Scientist: A tyrosine on one of the target's helices stands out at this site. The target is a glycolate utilization protein, or perhaps one domain of it: MITARTAQHVLAVAADRAATVGVPVNIAVLDAGAHLKAFIRMDGAVLGSIDVAMRKARTAVLFETTSEAVWDYCKPGAPAHALELTNGGLAPFAGGIPLKGPNGETLGAVGISGGTVSQDLEIAQAAVEAFDP

The starting minibinder is: SEYERKKAAFQDIAKRLNAIVAKLQAREAANGGVMSEADFPLILDTVSLLILVDAALEGTNFPRKSDSLKDSKLRKYGAQLKAFEEAAQ

Structure prediction before any mutation:
């Protein structure tokens, strides 16, 4: 189970990396049930990315893979176009990464939004590296 | 080994899920490019399971103590596969 303390640590590392990258972001940590565990909106982060950050993390929890990986199944021409409209809306692009336990189980996910998708991904990767189950 | 047996079982599930997708896409093509009302939710459910199976298989390259190929997942995904195969007939 992800604790509030662990979720706050993940947020802090993500925020530090976002500062280094030079972009304010929204940072969401969800638990294994896809419920919001912790969230921070950095000063200056785009309001429209609040929901996007949460949906990136939700996408990663629900499909147990990165939010970016889901795109290949639902992009134009893929067999499940419109999948992104299910589950209350998915965000099938970079910035959502599952938080994995030592046995490969999905304990939650982090979601980053507010920069470019490559900036969001860099920040998410740093946050995941800080996760110590 | 038990690990290799489980991996082969997950690979078989992925293969059969892809076969369902191909069958539904062939039906779509035969119907003037229109996916039927029954097939549309089925292909979404089939692909949803395929994403989960692919994710479990990708985890097989983690440390040996890490086991993404759990028996509970194998049973659950196998049962879902059989239901989808029946629905796709």
């Amino acid at each position: 189970m992800i604790t509030a303390r662990t979720a706050q640590h993940v947020l802090a590392v993500a925020a530090d990396r976002a500062a280094t990258v030079g972009v304010p972001v929204n940072i969401a940590v969800l638990d294994a049930g896809a419920h919001l565990k912790a969230f921070i909106r950095m000063d200056g982060a785009v309001l429209g990315s609040i929901d996007v950050a949460m949906r990136k993390a939700r996408t990663a929890v629900l499909f147990e893979t990165t939010s970016e990986a889901v795109w290949d199944y639902c992009k134009p021409g893929a067999p499940a176009h419109a999948l992104e409209l299910t589950n209350g809306g998915l965000a099938p692009f970079a910035g959502g990464i599952p938080l994995k336990g030592p046995n490969g189980e999905t304990l939650g996910a982090v979601g980053i939004s507010g920069g470019t998708v490559s900036q969001d991904l860099e920040i998410a990767q740093a946050a995941v590296e800080a996760f110590d189950p | 080994s038990e690990y290799e047996r489980k991996k082969a079982a997950f690979q078989d599930i992925a293969k059969r899920l892809n076969a369902i997708v191909a069958k539904l896409q062939a039906r779509e093509a035969a119907n003037g490019g229109v996916m039927s009302e029954a097939d549309f939710p089925l292909i979404l459910d089939t692909v949803s399971l395929l994403i989960l199976v692919d994710a479990a298989l990708e985890g097989t390259n983690f440390p040996r103590k890490s086991d993404s190929l759990k028996d509970s997942k194998l049973r659950k995904y196998g049962a879902q596969l059989k239901a989808f195969e029946e629905a796709a007939q």

Colleague: That is target Y73. Binder V47, L50 and I51 pack against it, and D54 hydrogen-bonds to it. The same binder helix covers target F63, P79, A80 and L83, while binder K73 forms a salt bridge with target E64. All structures and binding outcomes here are predictions from a modeled interface, not measurements.

Scientist: What happens with V to I at position 21, F to E at 40 and P to A at 63?

Colleague: Computed binding goes up, making this mutant the current lead. Binder I21 rests on target P79, as valine does. E40 gives up phenylalanine's faint contact with target H81 and A82, and binder position 63 has no steady contact either way. These contacts don't explain the gain.

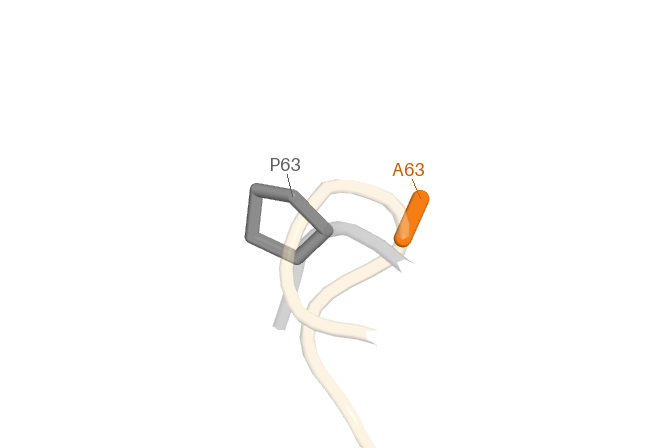
P to A at binder position 63, old side chain gray and new orange, with no target residue (blue in other close-ups) near enough to draw. Each close-up shows one of several predicted models, with close polar atoms joined by dashes; only those that persist from model to model count as bonds in the text.

Scientist: And I to T at position 51, with E to H at 58?

Colleague: Computed binding goes down sharply, leaving no reliable pose. In the lead, binder I51 lies against target F63 and Y73, while E58 has no steady partner. Smaller, polar threonine probably suits those rings poorly, though neither mutation is isolated.

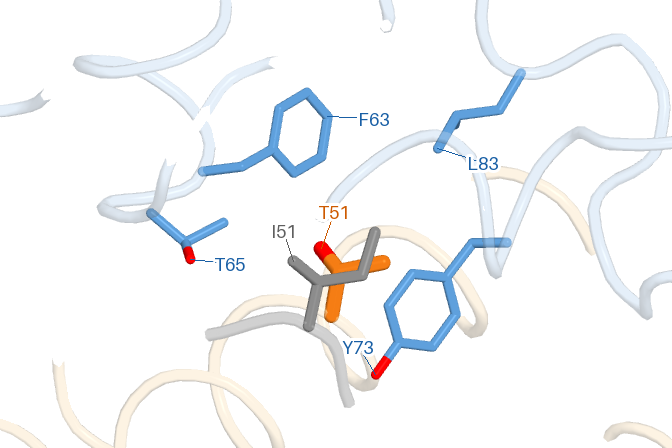
I to T at binder position 51, with target F63, T65, Y73 and L83.

Scientist: How about I to F at position 43, A to T at 55 and K to Y at 70?

Colleague: It goes down. Binder F43 still meets target P79 and T55 presses closer to target E64 and T65, but Y70 loses lysine's hydrogen bond to the target's N103 backbone. The binder shifts, gaining contact with target E105 while loosening around P79 and A80, perhaps to accommodate the added bulk.

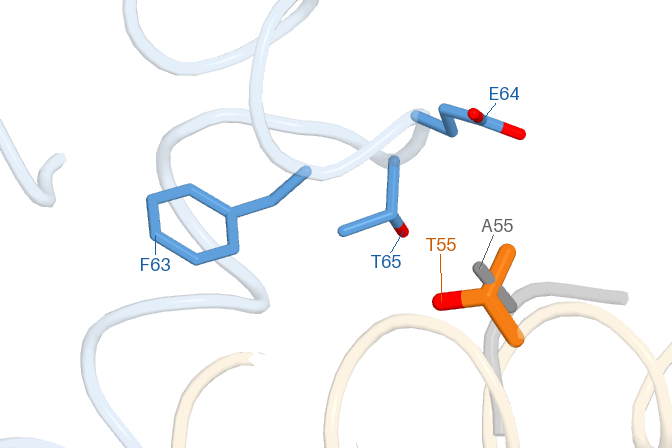
A to T at binder position 55, with target F63, E64 and T65.

Scientist: What about I to K at position 43, plus D to Y at 67?

Colleague: Down goes computed binding, although binder K43 keeps contact with target P79 and adds a hydrogen bond to its backbone. Binder position 67 merely brushes target G104 instead of N103. Possibly the bond cannot repay the cost of partly burying a charge.

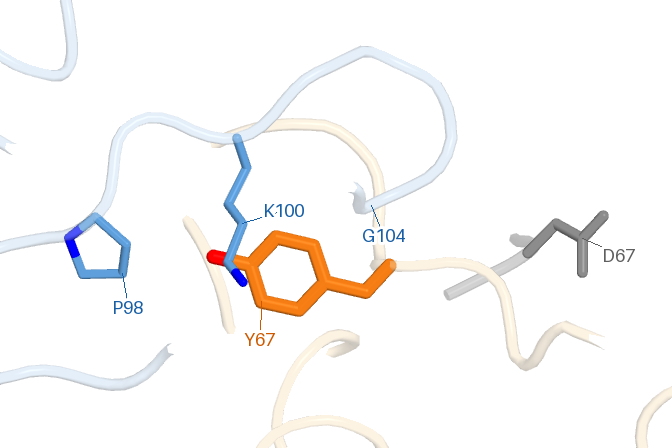
D to Y at binder position 67, with target P98, K100 and G104.

Scientist: Take I to R at position 51 and Y to F at 77.

Colleague: Computed binding goes far down, and the pose becomes uncertain. Binder Y77 only grazes target E64 in the lead, so the likelier cause is putting charged arginine where isoleucine meets target F63 and Y73.

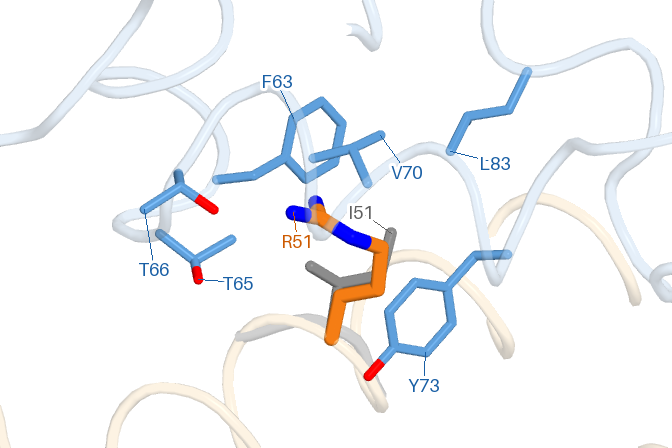
I to R at binder position 51, laid onto the lead's pose, with target F63, V70, Y73 and L83.

Scientist: Suppose we make I to V at position 21 and R to K at 27?

Colleague: Computed binding holds about level, so the lead stays. Either side chain at binder position 21 reaches target P79, and position 27 remains outside the interface.

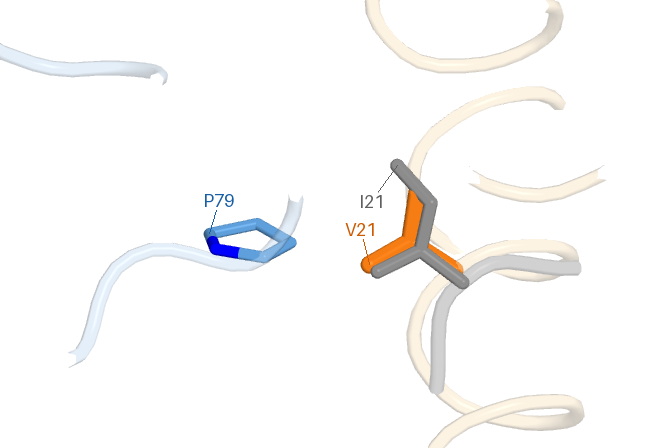
I to V at binder position 21, with target P79.

Scientist: And I to V at position 21, with K to M at 65?

Colleague: Computed binding goes up substantially, and this becomes the current lead. Binder V21 keeps target P79. M65 only skims target N103 and G104, where lysine has no steady contact, but its neighbors change. Binder A55 now packs against target T65, E58 hydrogen-bonds to that threonine, and S66 pairs backbone to backbone with target N103, while binder K70 loses its bond there. Since valine looks neutral in the previous mutant, methionine is the likely cause, perhaps by reseating its loop.

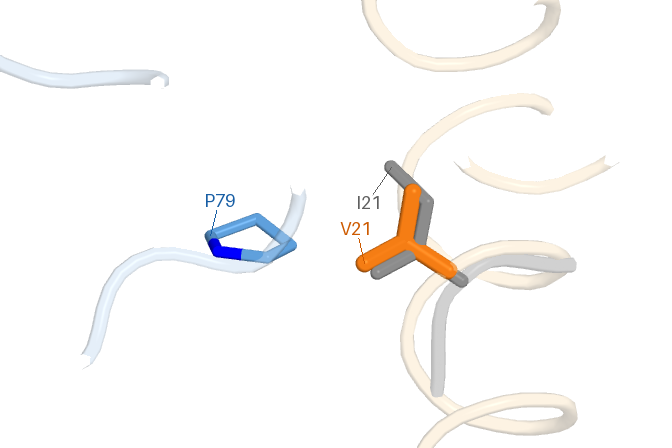
I to V at binder position 21, beside target P79.

Scientist: What of Q to S at position 25, R to Q at 64 and S to N at 66?

Colleague: There is little change in computed binding, and the lead stands. Binder position 25 stays marginal to target P79. Q64 trades arginine's glancing contacts for a backbone bond to target G104, and N66 keeps the one to target N103. Such bonds need no particular side chain, which may explain the tolerance.

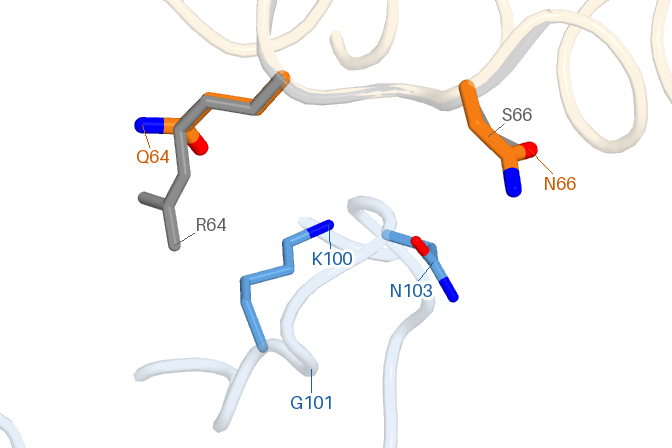
R to Q at binder position 64 and S to N at 66, with target K100, G101 and N103.

Scientist: Consider D to Y at position 54 and L to I at 69.

Colleague: That sends computed binding down. Binder Y54 loses aspartate's hydrogen bond and snug contact with target Y73. Binder I69 touches target N103 and E105 rather than G104 and E105. Aspartate's carboxylate plausibly suits the target's hydroxyl better than another ring does.

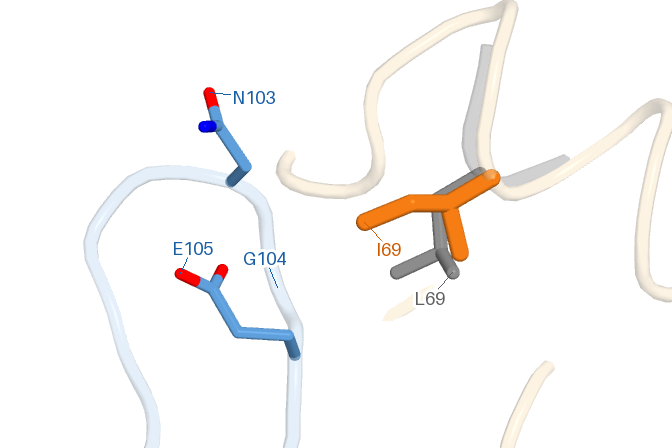
L to I at binder position 69, with target N103, G104 and E105.

Scientist: And D to G at position 54, with R to H at 64?

Colleague: It goes down again. Binder G54 leaves target Y73 entirely, and I43 slips off target P79. H64, like arginine, only grazes the target loop around N103. Both replacements of D54 thus accompany a decline, suggesting its bond matters.

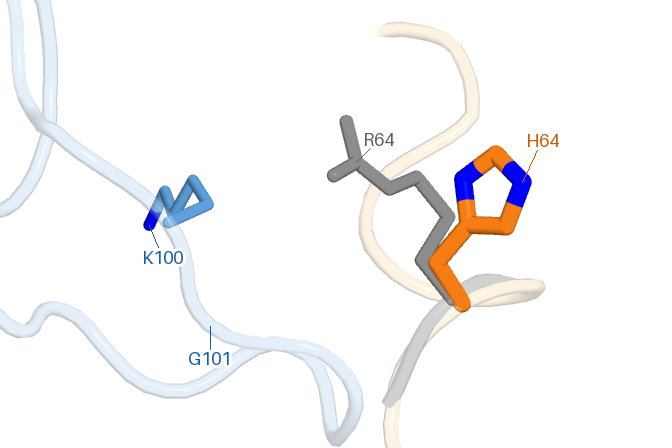
R to H at binder position 64, with target K100 and G101.

Scientist: What follows from I to S at position 43, I to L at 51 and L to Y at 52?

Colleague: Computed binding goes down steeply, despite new contacts. Binder L51 adds target V70 to the two rings, and Y52 adds packing and a backbone bond at target L62. But S43 swaps packing on target P79 for a bond to its backbone, and binder L44 leaves target A80. Lost nonpolar cover may outweigh the additions.

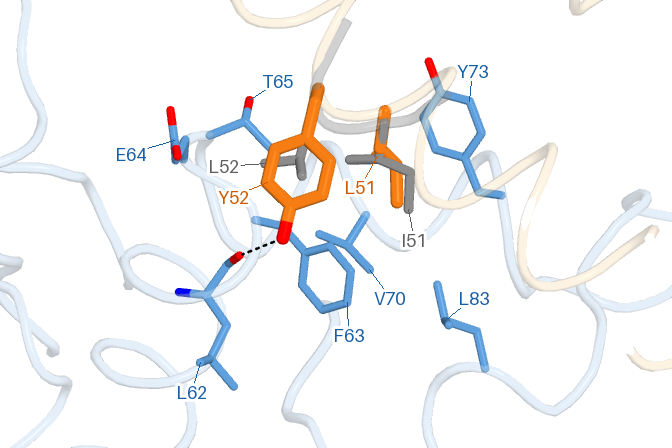
I to L at binder position 51 and L to Y at 52, with target L62, F63, V70 and Y73.

Scientist: How do L to Q at position 44, E to Q at 58 and L to I at 69 fare?

Colleague: Computed binding goes down. Binder Q58 preserves the bond to target T65, but polar Q44 keeps only target A80, losing L83, and I69 withdraws from target G104 and E105. Either loss could be responsible.

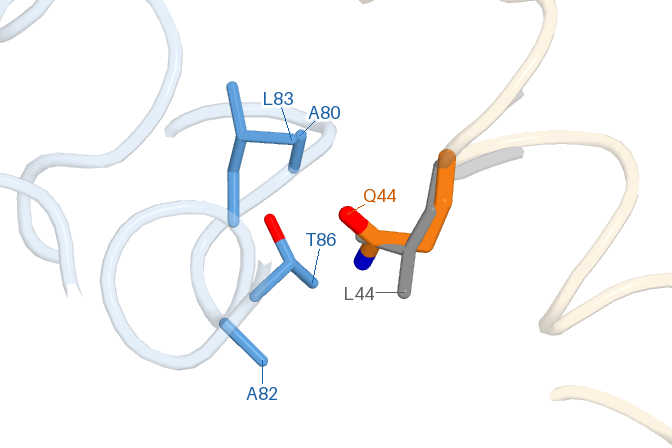
L to Q at binder position 44, with target A80, A82, L83 and T86.

Scientist: What about L to K at position 52, R to K at 64 and M to L at 65?

Colleague: It stays roughly even, so the lead is retained. Binder K52 still lies against target F63 and E64, presumably using its long carbon chain. K64 remains peripheral. Binder L65 settles against target G104, perhaps offsetting binder L69's departure from it and E58's lost bond to target T65.

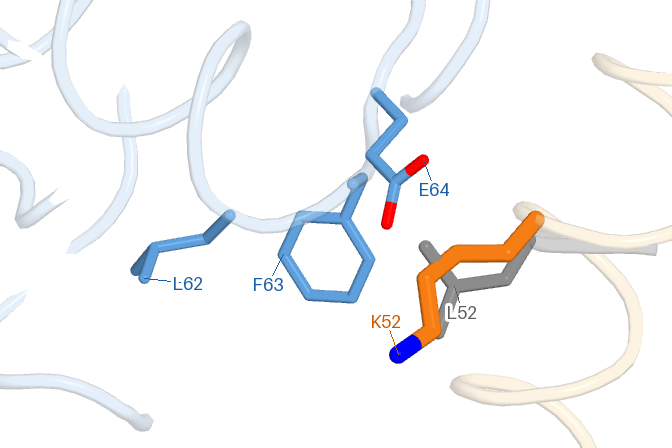
L to K at binder position 52, with target L62, F63 and E64.

Scientist: And L to F at position 50, with A to G at 55?

Colleague: Computed binding goes a long way down. Binder F50 still meets target Y73, while G55 lacks the methyl that rests on target T65. Glycine may also weaken the helix, but these small contact changes don't fully explain the drop.

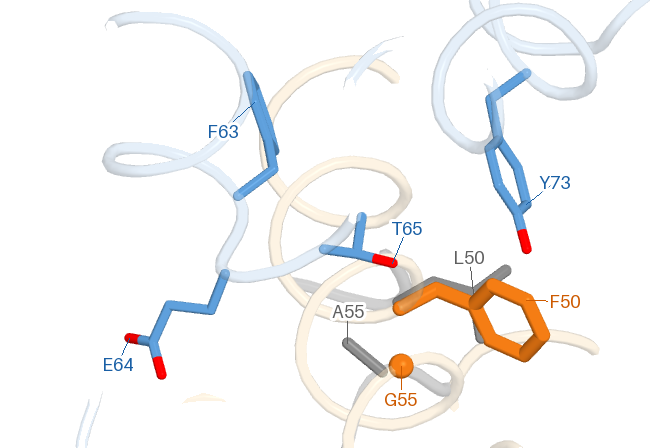
L to F at binder position 50 and A to G at 55, with target F63, T65 and Y73.

Scientist: Take E to T at position 58 and L to Q at 69.

Colleague: Down it goes, heavily. Binder T58 loses the bond to target T65, probably for lack of reach, and Q69 only brushes target G104 and E105, where leucine sits closely. Two contact points weaken together.

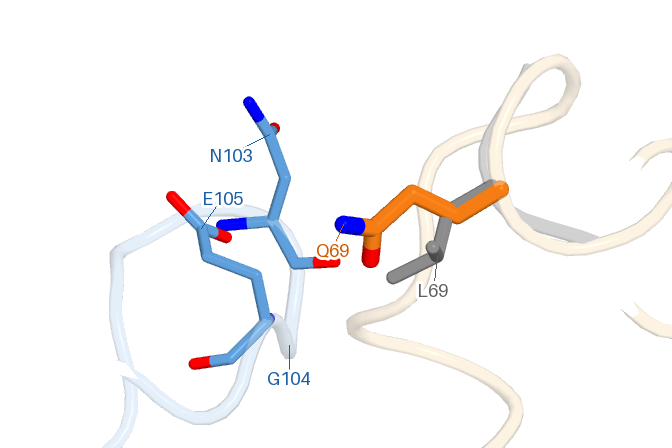
L to Q at binder position 69, with target N103, G104 and E105.

Scientist: What about S to E at position 48, L to Q at 52 and E to A at 58?

Colleague: Computed binding goes down markedly. Binder E48 presses a charge against target F63, which serine hardly reaches. Q52 loosens from target F63 and E64, and A58 cannot bond to target T65. The more polar surroundings probably suit that phenylalanine poorly.

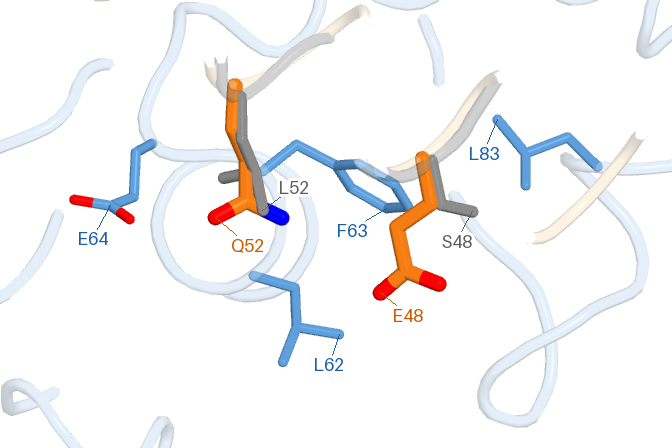
S to E at binder position 48 and L to Q at 52, with target L62, F63, E64 and L83.

Scientist: And V to D at position 21, L to W at 44 and M to N at 65?

Colleague: It goes far down, with no dependable pose. The mutations put a charge where the lead meets target P79, a bulky ring where it meets target A80 and L83, and a polar group in methionine's place. Any could contribute.

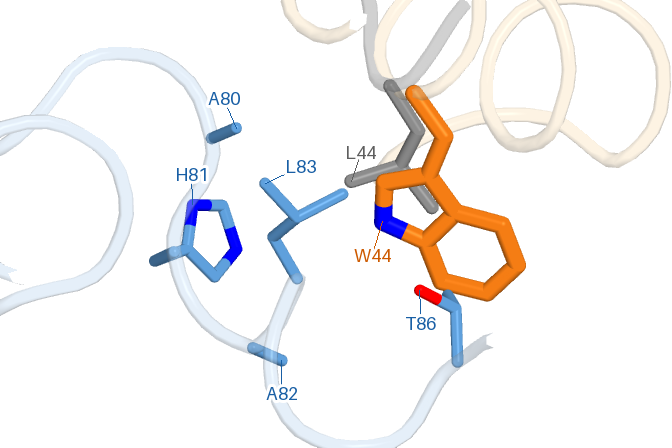
L to W at binder position 44, with target A80, H81, A82 and L83.

Scientist: Which design comes out best?

Colleague: The one carrying F to E at position 40, P to A at 63 and K to M at 65, with valine restored at 21. Its computed binding is far above the start's, and its predicted interface is confident: SEYERKKAAFQDIAKRLNAIVAKLQAREAANGGVMSEADEPLILDTVSLLILVDAALEGTNFARMSDSLKDSKLRKYGAQLKAFEEAAQ

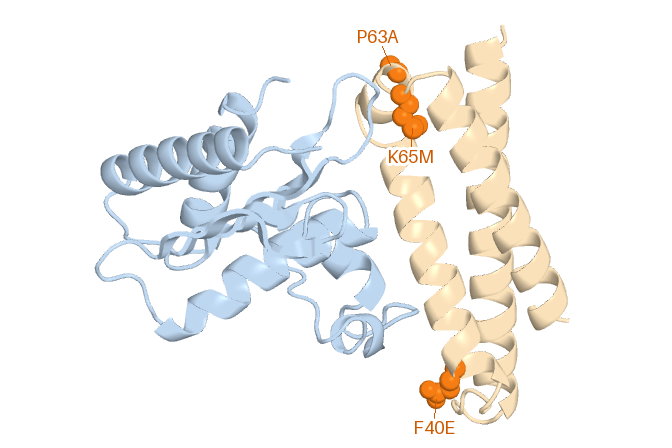
The final complex, target pale blue and binder pale orange, with side chains that differ from the start as orange spheres.

Scientist: So what does this target want?

Colleague: The predictions favor an aliphatic face, with binder V21, I43, L44, V47, L50 and I51 covering target P79, A80, L83, Y73 and F63. Binder position 52 seems to need a long carbon chain, leucine or lysine. Around that core, they favor binder D54 bonding to target Y73, A55 and E58 meeting target T65, and K73 pairing with target E64. Along the target's N103 loop, they favor methionine or perhaps leucine at binder position 65, a backbone bond from 66 and leucine at 69.

Because the mutations come in groups, the cautions are inferences: avoid polar or charged residues at binder positions 43, 44 and 51, bulky rings in the core, and glycine at 54 or 55.